# Fitting a minibinder to the helices of a Cx9C domain protein

How does a small protein hold on to a surface where greasy side chains sit among polar and charged ones? Leucine, methionine and aromatic rings offer hydrophobic contact, but any polar group buried along with them needs a hydrogen-bond partner to replace the water it loses.

That is the problem posed by our target, an IMS import disulfide relay-system CHCH-CHCH-like Cx9C domain-containing protein from Phaffomycetaceae. All structures and effects here come from computational prediction of the binding interface, with nothing measured.

Target sequence: MSEILDQLLMEDIAKYCPQPFVQYHQCISQNHENPMNCLEKQQQLASCIKKDVPAFQKIMVQCNDIMIKYQTCLQSNLEKQSVCLPLLKDIRECASGCVDMHTTSMNELK

Starting binder: MSEKLKKAIKIYKKIYYEEGPGSDSFLLHFIIYLVFGGKESIEYSAKLYKKYKGKYEEIIKLLKEFIEE

Here is the predicted structure of the unmutated complex.
Amino acid sequence: MSEILDQLLMEDIAKYCPQPFVQYHQCISQNHENPMNCLEKQQQLASCIKKDVPAFQKIMVQCNDIMIKYQTCLQSNLEKQSVCLPLLKDIRECASGCVDMHTTSMNELK
Amino acid sequence: MSEKLKKAIKIYKKIYYEEGPGSDSFLLHFIIYLVFGGKESIEYSAKLYKKYKGKYEEIIKLLKEFIEE
Repeated sequence: MSEILDQLLMEDIAKYCPQPFVQYHQCISQNHENPMNCLEKQQQLASCIKKDVPAFQKIMVQCNDIMIKYQTCLQSNLEKQSVCLPLLKDIRECASGCVDMHTTSMNELK
Repeated sequence: MSEKLKKAIKIYKKIYYEEGPGSDSFLLHFIIYLVFGGKESIEYSAKLYKKYKGKYEEIIKLLKEFIEE
């Protein structure tokens, strides 16, 4: 279940946002001592994911409340993110409901 | 799905299982934190890159090769 969702998200990012995804990681690689130099690349990638990645868009529409709770939890527990794991599991269950209503893409199952 | 993408996901999972919430849902967590985390997500990625430099370089290589296919 979680592996299918991650595979779908990776496929969509690679299909719809490949350049912003690579550029963000390259920027971090080249600027890890001054990572704020990569803020624009992060914003470009985040914007692309929100606007052009269909799997994430469905999750944002259907699971927004849980996603906000998870983000708030992470900001309060950065040193112990495992505290927030139940909320991530809730998001995963919600997201799998939205995505499973459509054909999922898997190399092994096609 | 491309074997290059499968390999990249595997490397991401190894990194994030150690440093994140300890979940199989690494990419979902990464995306949420990236989209909503602002500068904290950038600083976190930079720390991970320093610690896992070789793995991140392989991810970048795999993604570039996939784009060029």

The binder has 69 residues in four helices. A script picks the edits, and each mutant is built on and compared with the baseline, the best design so far.

## S41N

Binder S41, in helix 3, only grazes target Y24 and Q42. With asparagine there, the predicted effect is neutral. The new amide still just brushes Q42, suggesting that the position is too peripheral for this polar swap to matter.

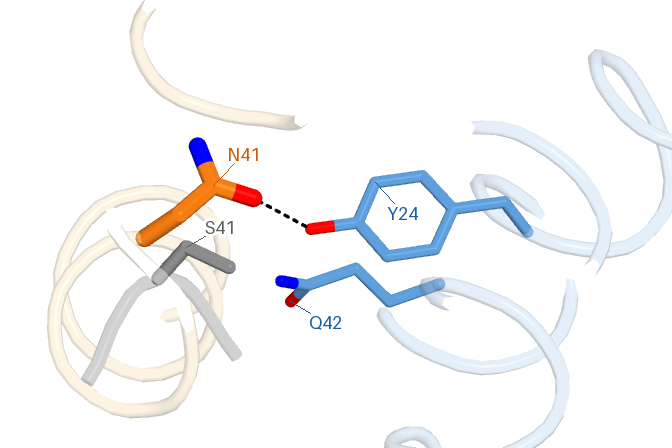
S41N beside target Y24 and Q42, with the old side chain gray, the new one orange and target residues blue. These views use one predicted model apiece and draw its polar contacts as dashes; the text follows the consensus of the predictions, so the two can differ.

## Y44M

Also in helix 3, binder Y44 makes faint contact with target Q81. The modelled interaction is about as strong with methionine, which finds no lasting partner. Elsewhere, binder D24 gains a salt bridge to target R92 while binder H29 loses its hydrogen bond to target Y70, changes that may offset each other.

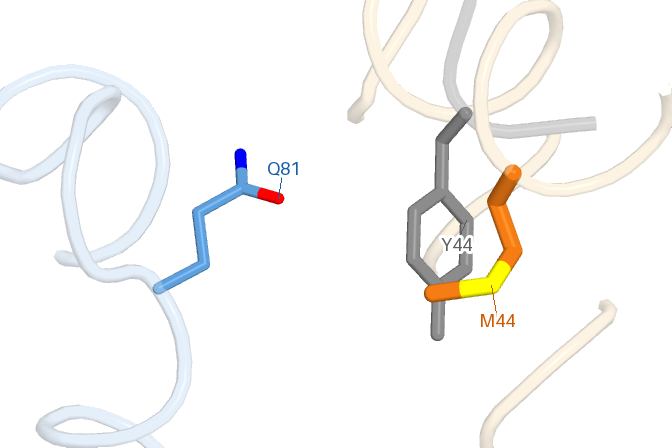
Binder edit Y44M near target Q81.

## I32Y

Binder I32, in helix 2, rests against target M67, Y70 and I91. Tyrosine makes neither a better nor a poorer predicted binder. The ring keeps M67 but trades the others for F56 and Q71, so its bulk appears to move the contact without improving it.

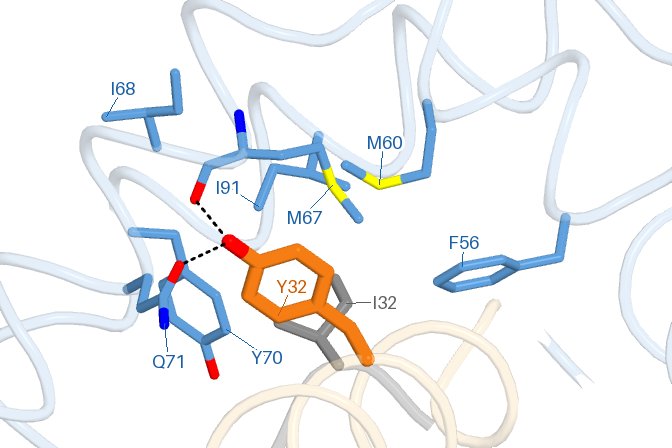
I32Y among target residues including F56, M67, Y70, Q71 and I91.

## L63A

In helix 4, binder L63 lies against target F21 and V22. Trimming it to alanine leaves predicted stability about level. A63 retains only F21, but binder Y56 now reaches target I28 and binder E57 hydrogen-bonds to target S29, perhaps compensating.

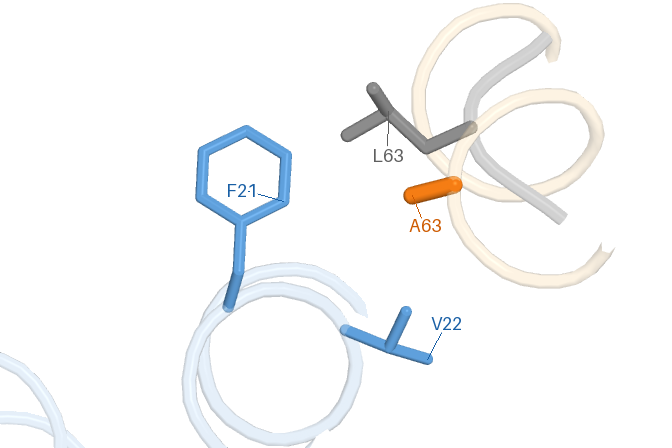
L63A next to target F21 and V22.

## K6R

Binder K6, in helix 1, has only a glancing contact with target E108. Arginine makes no real difference to the prediction. It keeps the positive charge and has no consistent target partner, as might be expected at a largely exposed position.

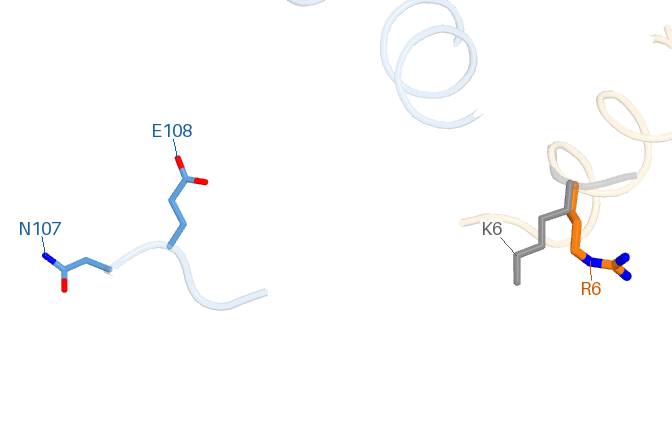
K6R with target N107 and E108.

## I32T

This edit puts threonine in place of binder I32, the neighbor of target M67, Y70 and I91. The modelled interaction gets stronger, and I32T enters the baseline.

T32 keeps M67 and Y70 and lets go of I91, while binder L28 gains contact with target R92. Threonine is branched like isoleucine, but smaller and more polar. Since tyrosine brings no gain, a compact residue may let helix 2 settle more comfortably, though the contacts alone do not establish this.

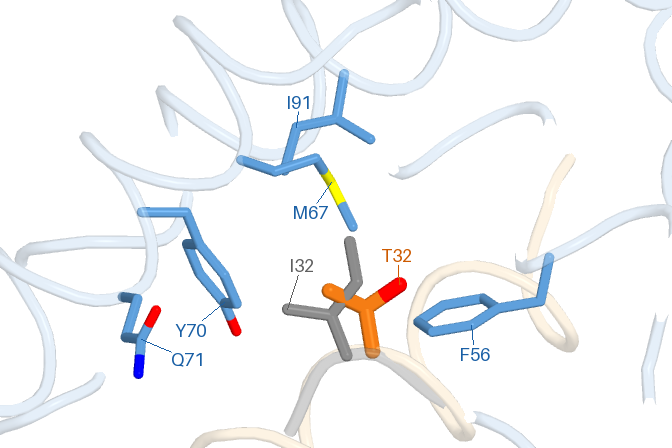
I32T amid target F56, M67, Y70, Q71 and I91.

## Y12S

Binder Y12, in helix 1, touches target M10 and F21 and hydrogen-bonds to target H25. With serine, the predicted complex is about as stable as before. S12 has no dependable target contact, and the contacts do not explain why losing the ring costs so little. The baseline keeps tyrosine.

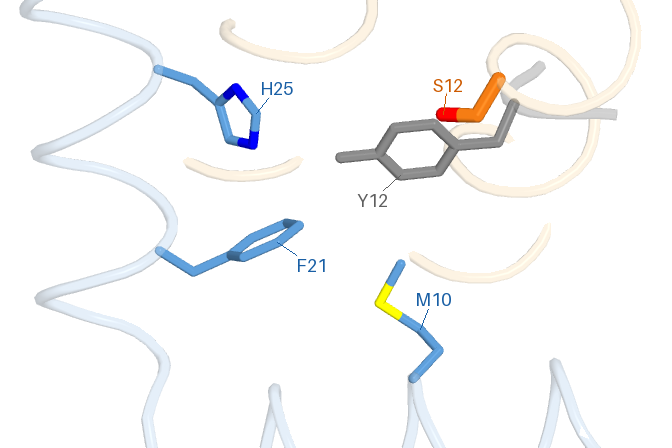
Y12S facing target M10, F21 and H25.

## S45A

From helix 3, binder S45 hydrogen-bonds to target Y24 and sits against both it and I28. The predicted effect of alanine is negligible. Only the I28 contact survives, so the hydrogen bond may be worth little more than the bonds both groups could make with water.

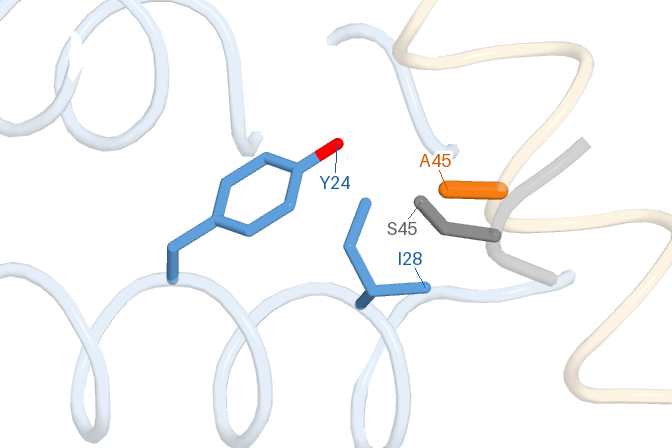
S45A alongside target Y24 and I28.

## F36L

At the end of helix 2, binder F36 meets target M60, M67, Y70 and Q71. Leucine yields a comparable predicted binder. It holds on to M67 and Q71 alone, suggesting that a smaller hydrophobe supplies most of what phenylalanine offers here.

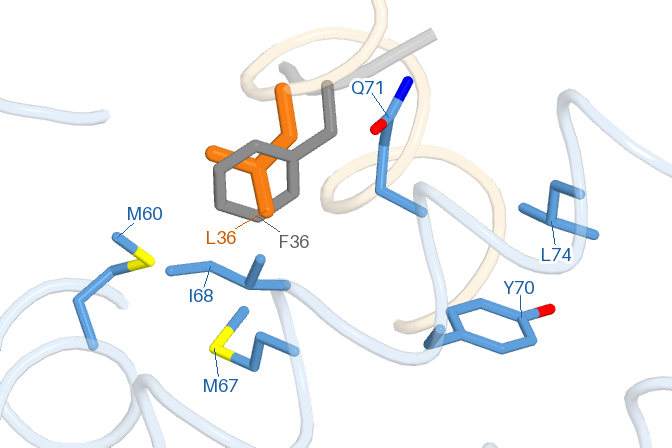
F36L with target residues including M60, M67, Y70 and Q71.

## S23A

Binder S23, in the loop before helix 2, makes only marginal contact with target R92 in this baseline. The modelled interaction holds steady with alanine. A23 has no persistent partner, and the hydroxyl was probably contributing little.

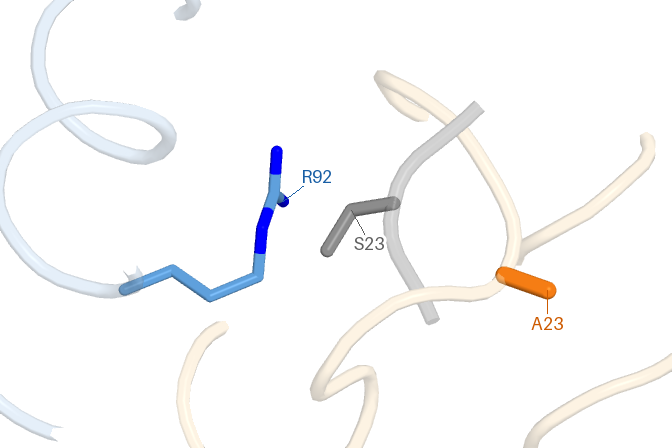
S23A near target R92.

## K39M

Binder K39 opens helix 3, leaning on target M36. Methionine is predicted neither to stabilize nor to destabilize the complex. It keeps that contact, which plausibly needs only a flexible nonpolar stretch, something both side chains provide.

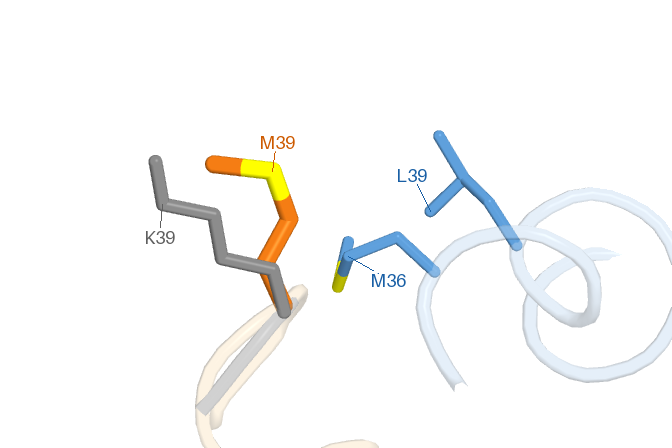
K39M beside target M36 and L39.

## I9F

In helix 1, binder I9 lies across target Q7 and M10. Phenylalanine is predicted to stabilize the complex, so I9F joins I32T in the baseline.

F9 keeps both partners and adds target D6. The broad ring probably covers more of the target's first helix, and methionine is often a good neighbor for an aromatic face.

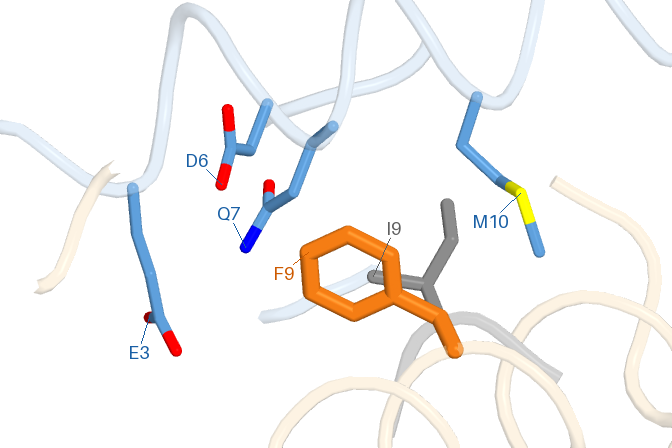
I9F against target E3, D6, Q7 and M10.

## L27W

Near the start of helix 2, binder L27 nestles against target D6, L9 and M10, and its backbone hydrogen-bonds to D6. Tryptophan makes a poorer predicted binder, and leucine stays.

W27 preserves the backbone bond and reaches target I13 and F21, but gives up L9. Meanwhile, binder F9 loses target D6 and Q7, and binder M1 also loses Q7. The large indole seems to gain its contacts at the expense of helix 1.

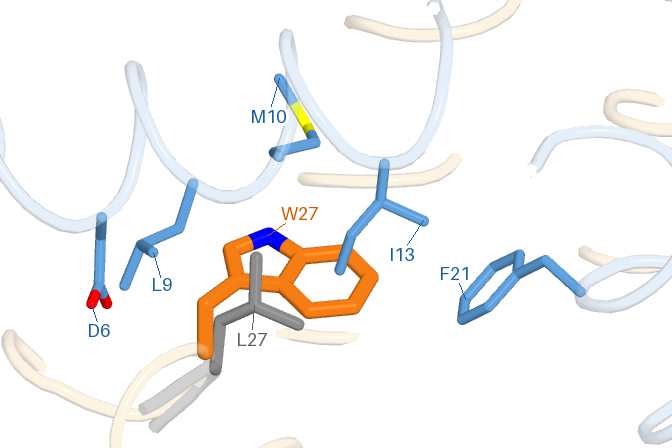
L27W among target D6, L9, M10, I13 and F21.

## S25G

Binder S25, just before helix 2, touches target L88 and hydrogen-bonds to target R92. Glycine leaves the modelled interaction essentially unchanged. Both contacts go, but the G25 backbone bonds to target D6 and binder Y33 bonds to target Q81, apparently an even exchange.

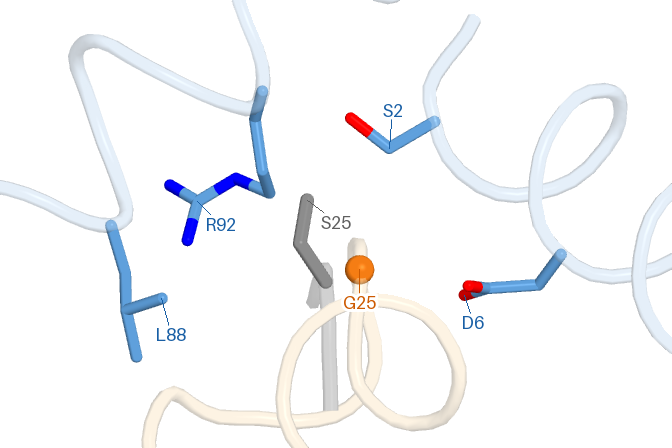
S25G with target S2, D6, L88 and R92.

## I42R

Binder I42, in helix 3, covers target P35, M36, L39 and Q42. With arginine, predicted binding is much the same. R42 swaps M36 for C38 and hydrogen-bonds to Q42 and the P35 backbone. These bonds may merely repay the cost of taking a charged group partly out of water.

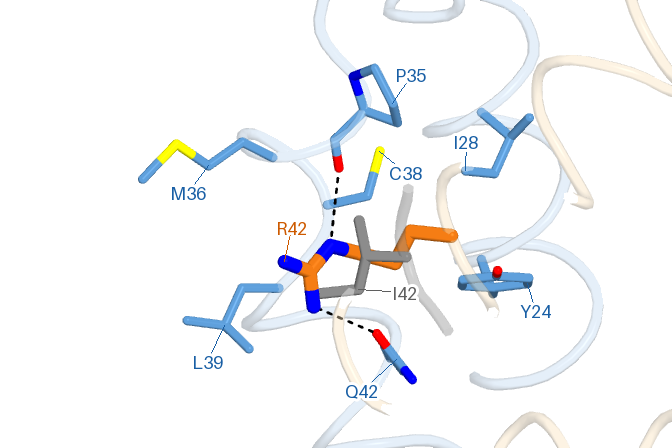
I42R near target residues including P35, M36, C38, L39 and Q42.

## L27M

Methionine now replaces binder L27, which contacts target D6, L9 and M10. The predicted effect is close to nil. M27 loses L9 but keeps M10 and D6, backbone bond included. Unlike tryptophan, it leaves the contacts of binder F9 intact, pointing to a size limit at this position.

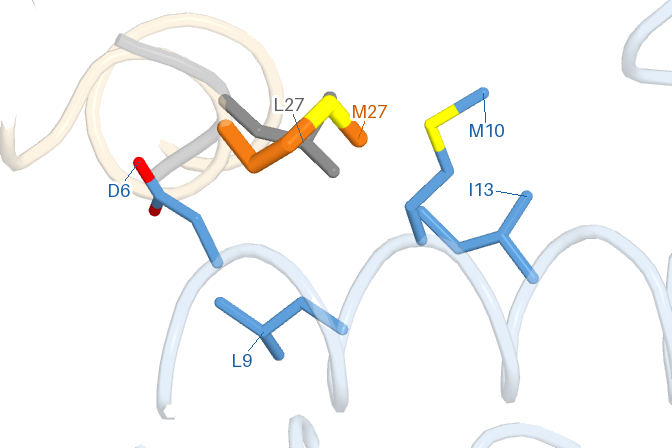
L27M beside target D6, L9, M10 and I13.

## F30L

Binder F30, midway along helix 2, sits against target Y24 and H25. With leucine, the modelled interaction gets much weaker, so the baseline retains phenylalanine.

L30 makes no sustained contact with the target. Binder S25 and L28 also lose target L88, and binder H29 loses its hydrogen bond to target Y70. The ring probably both fills the space beside the target's aromatic residues and helps seat the whole helix.

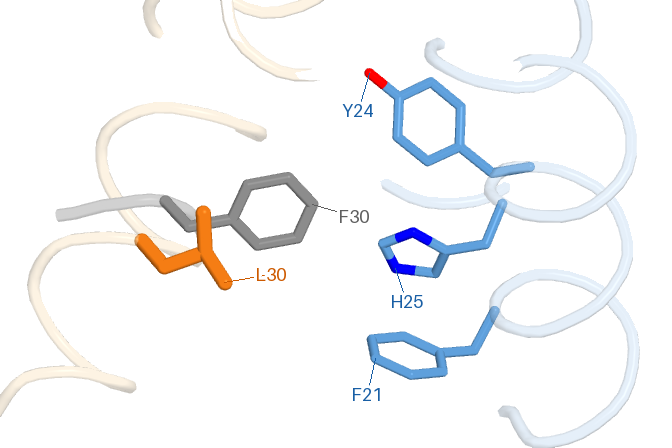
F30L facing target F21, Y24 and H25.

## F36Y

In the current baseline, binder F36 touches target M67 and Q71. Tyrosine adds a hydroxyl to the ring. The predicted effect is positive, and the edit is kept.

Y36 retains both partners, adds target M60, N64 and I68, and hydrogen-bonds to N64. Because leucine and phenylalanine fare alike here, the gain likely comes from the extra reach and a polar tip that finds a partner.

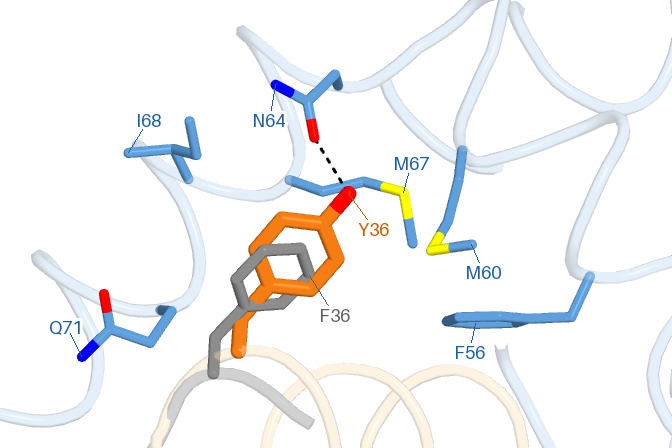
F36Y among target residues including M60, N64, M67, I68 and Q71.

## The resulting design

The best design overall is I9F+I32T+F36Y. It is a far better predicted binder than the start, and its interface is modelled with confidence.

Final binder: MSEKLKKAFKIYKKIYYEEGPGSDSFLLHFITYLVYGGKESIEYSAKLYKKYKGKYEEIIKLLKEFIEE

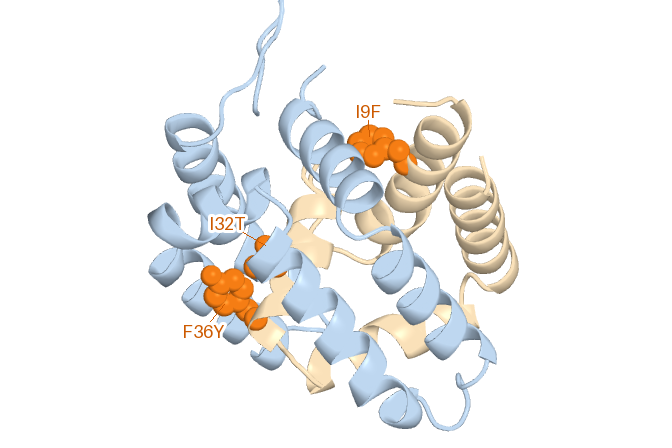
The whole final complex, with the target pale blue, the binder pale orange and the side chains that differ from the start as orange spheres.

## What this target wants from a binder

The predictions favor an interface built around binder helix 2. At its start, the backbone of binder residues 26 to 28 hydrogen-bonds to target D6. Binder L28, I31, L34 and V35 supply hydrophobic contact with target residues such as L9, L45, I49 and F56, although none of these four was varied.

Along that helix, the favored side chains are a medium-sized hydrophobe at 27, phenylalanine at 30 against target Y24 and H25, compact threonine at 32 beside target M67 and Y70, and tyrosine at 36 to reach target N64. On binder helix 1, phenylalanine is preferred at 9, over target D6, Q7 and M10.

The models argue against tryptophan at binder position 27 and, most strongly, against trading the ring at 30 for leucine. The edits tried in the loop before helix 2 and in helices 3 and 4 change little, even when they add or remove hydrogen bonds. Extra contacts alone are therefore a poor guide: the predictions favor side chains that fit their space without dislodging their neighbors.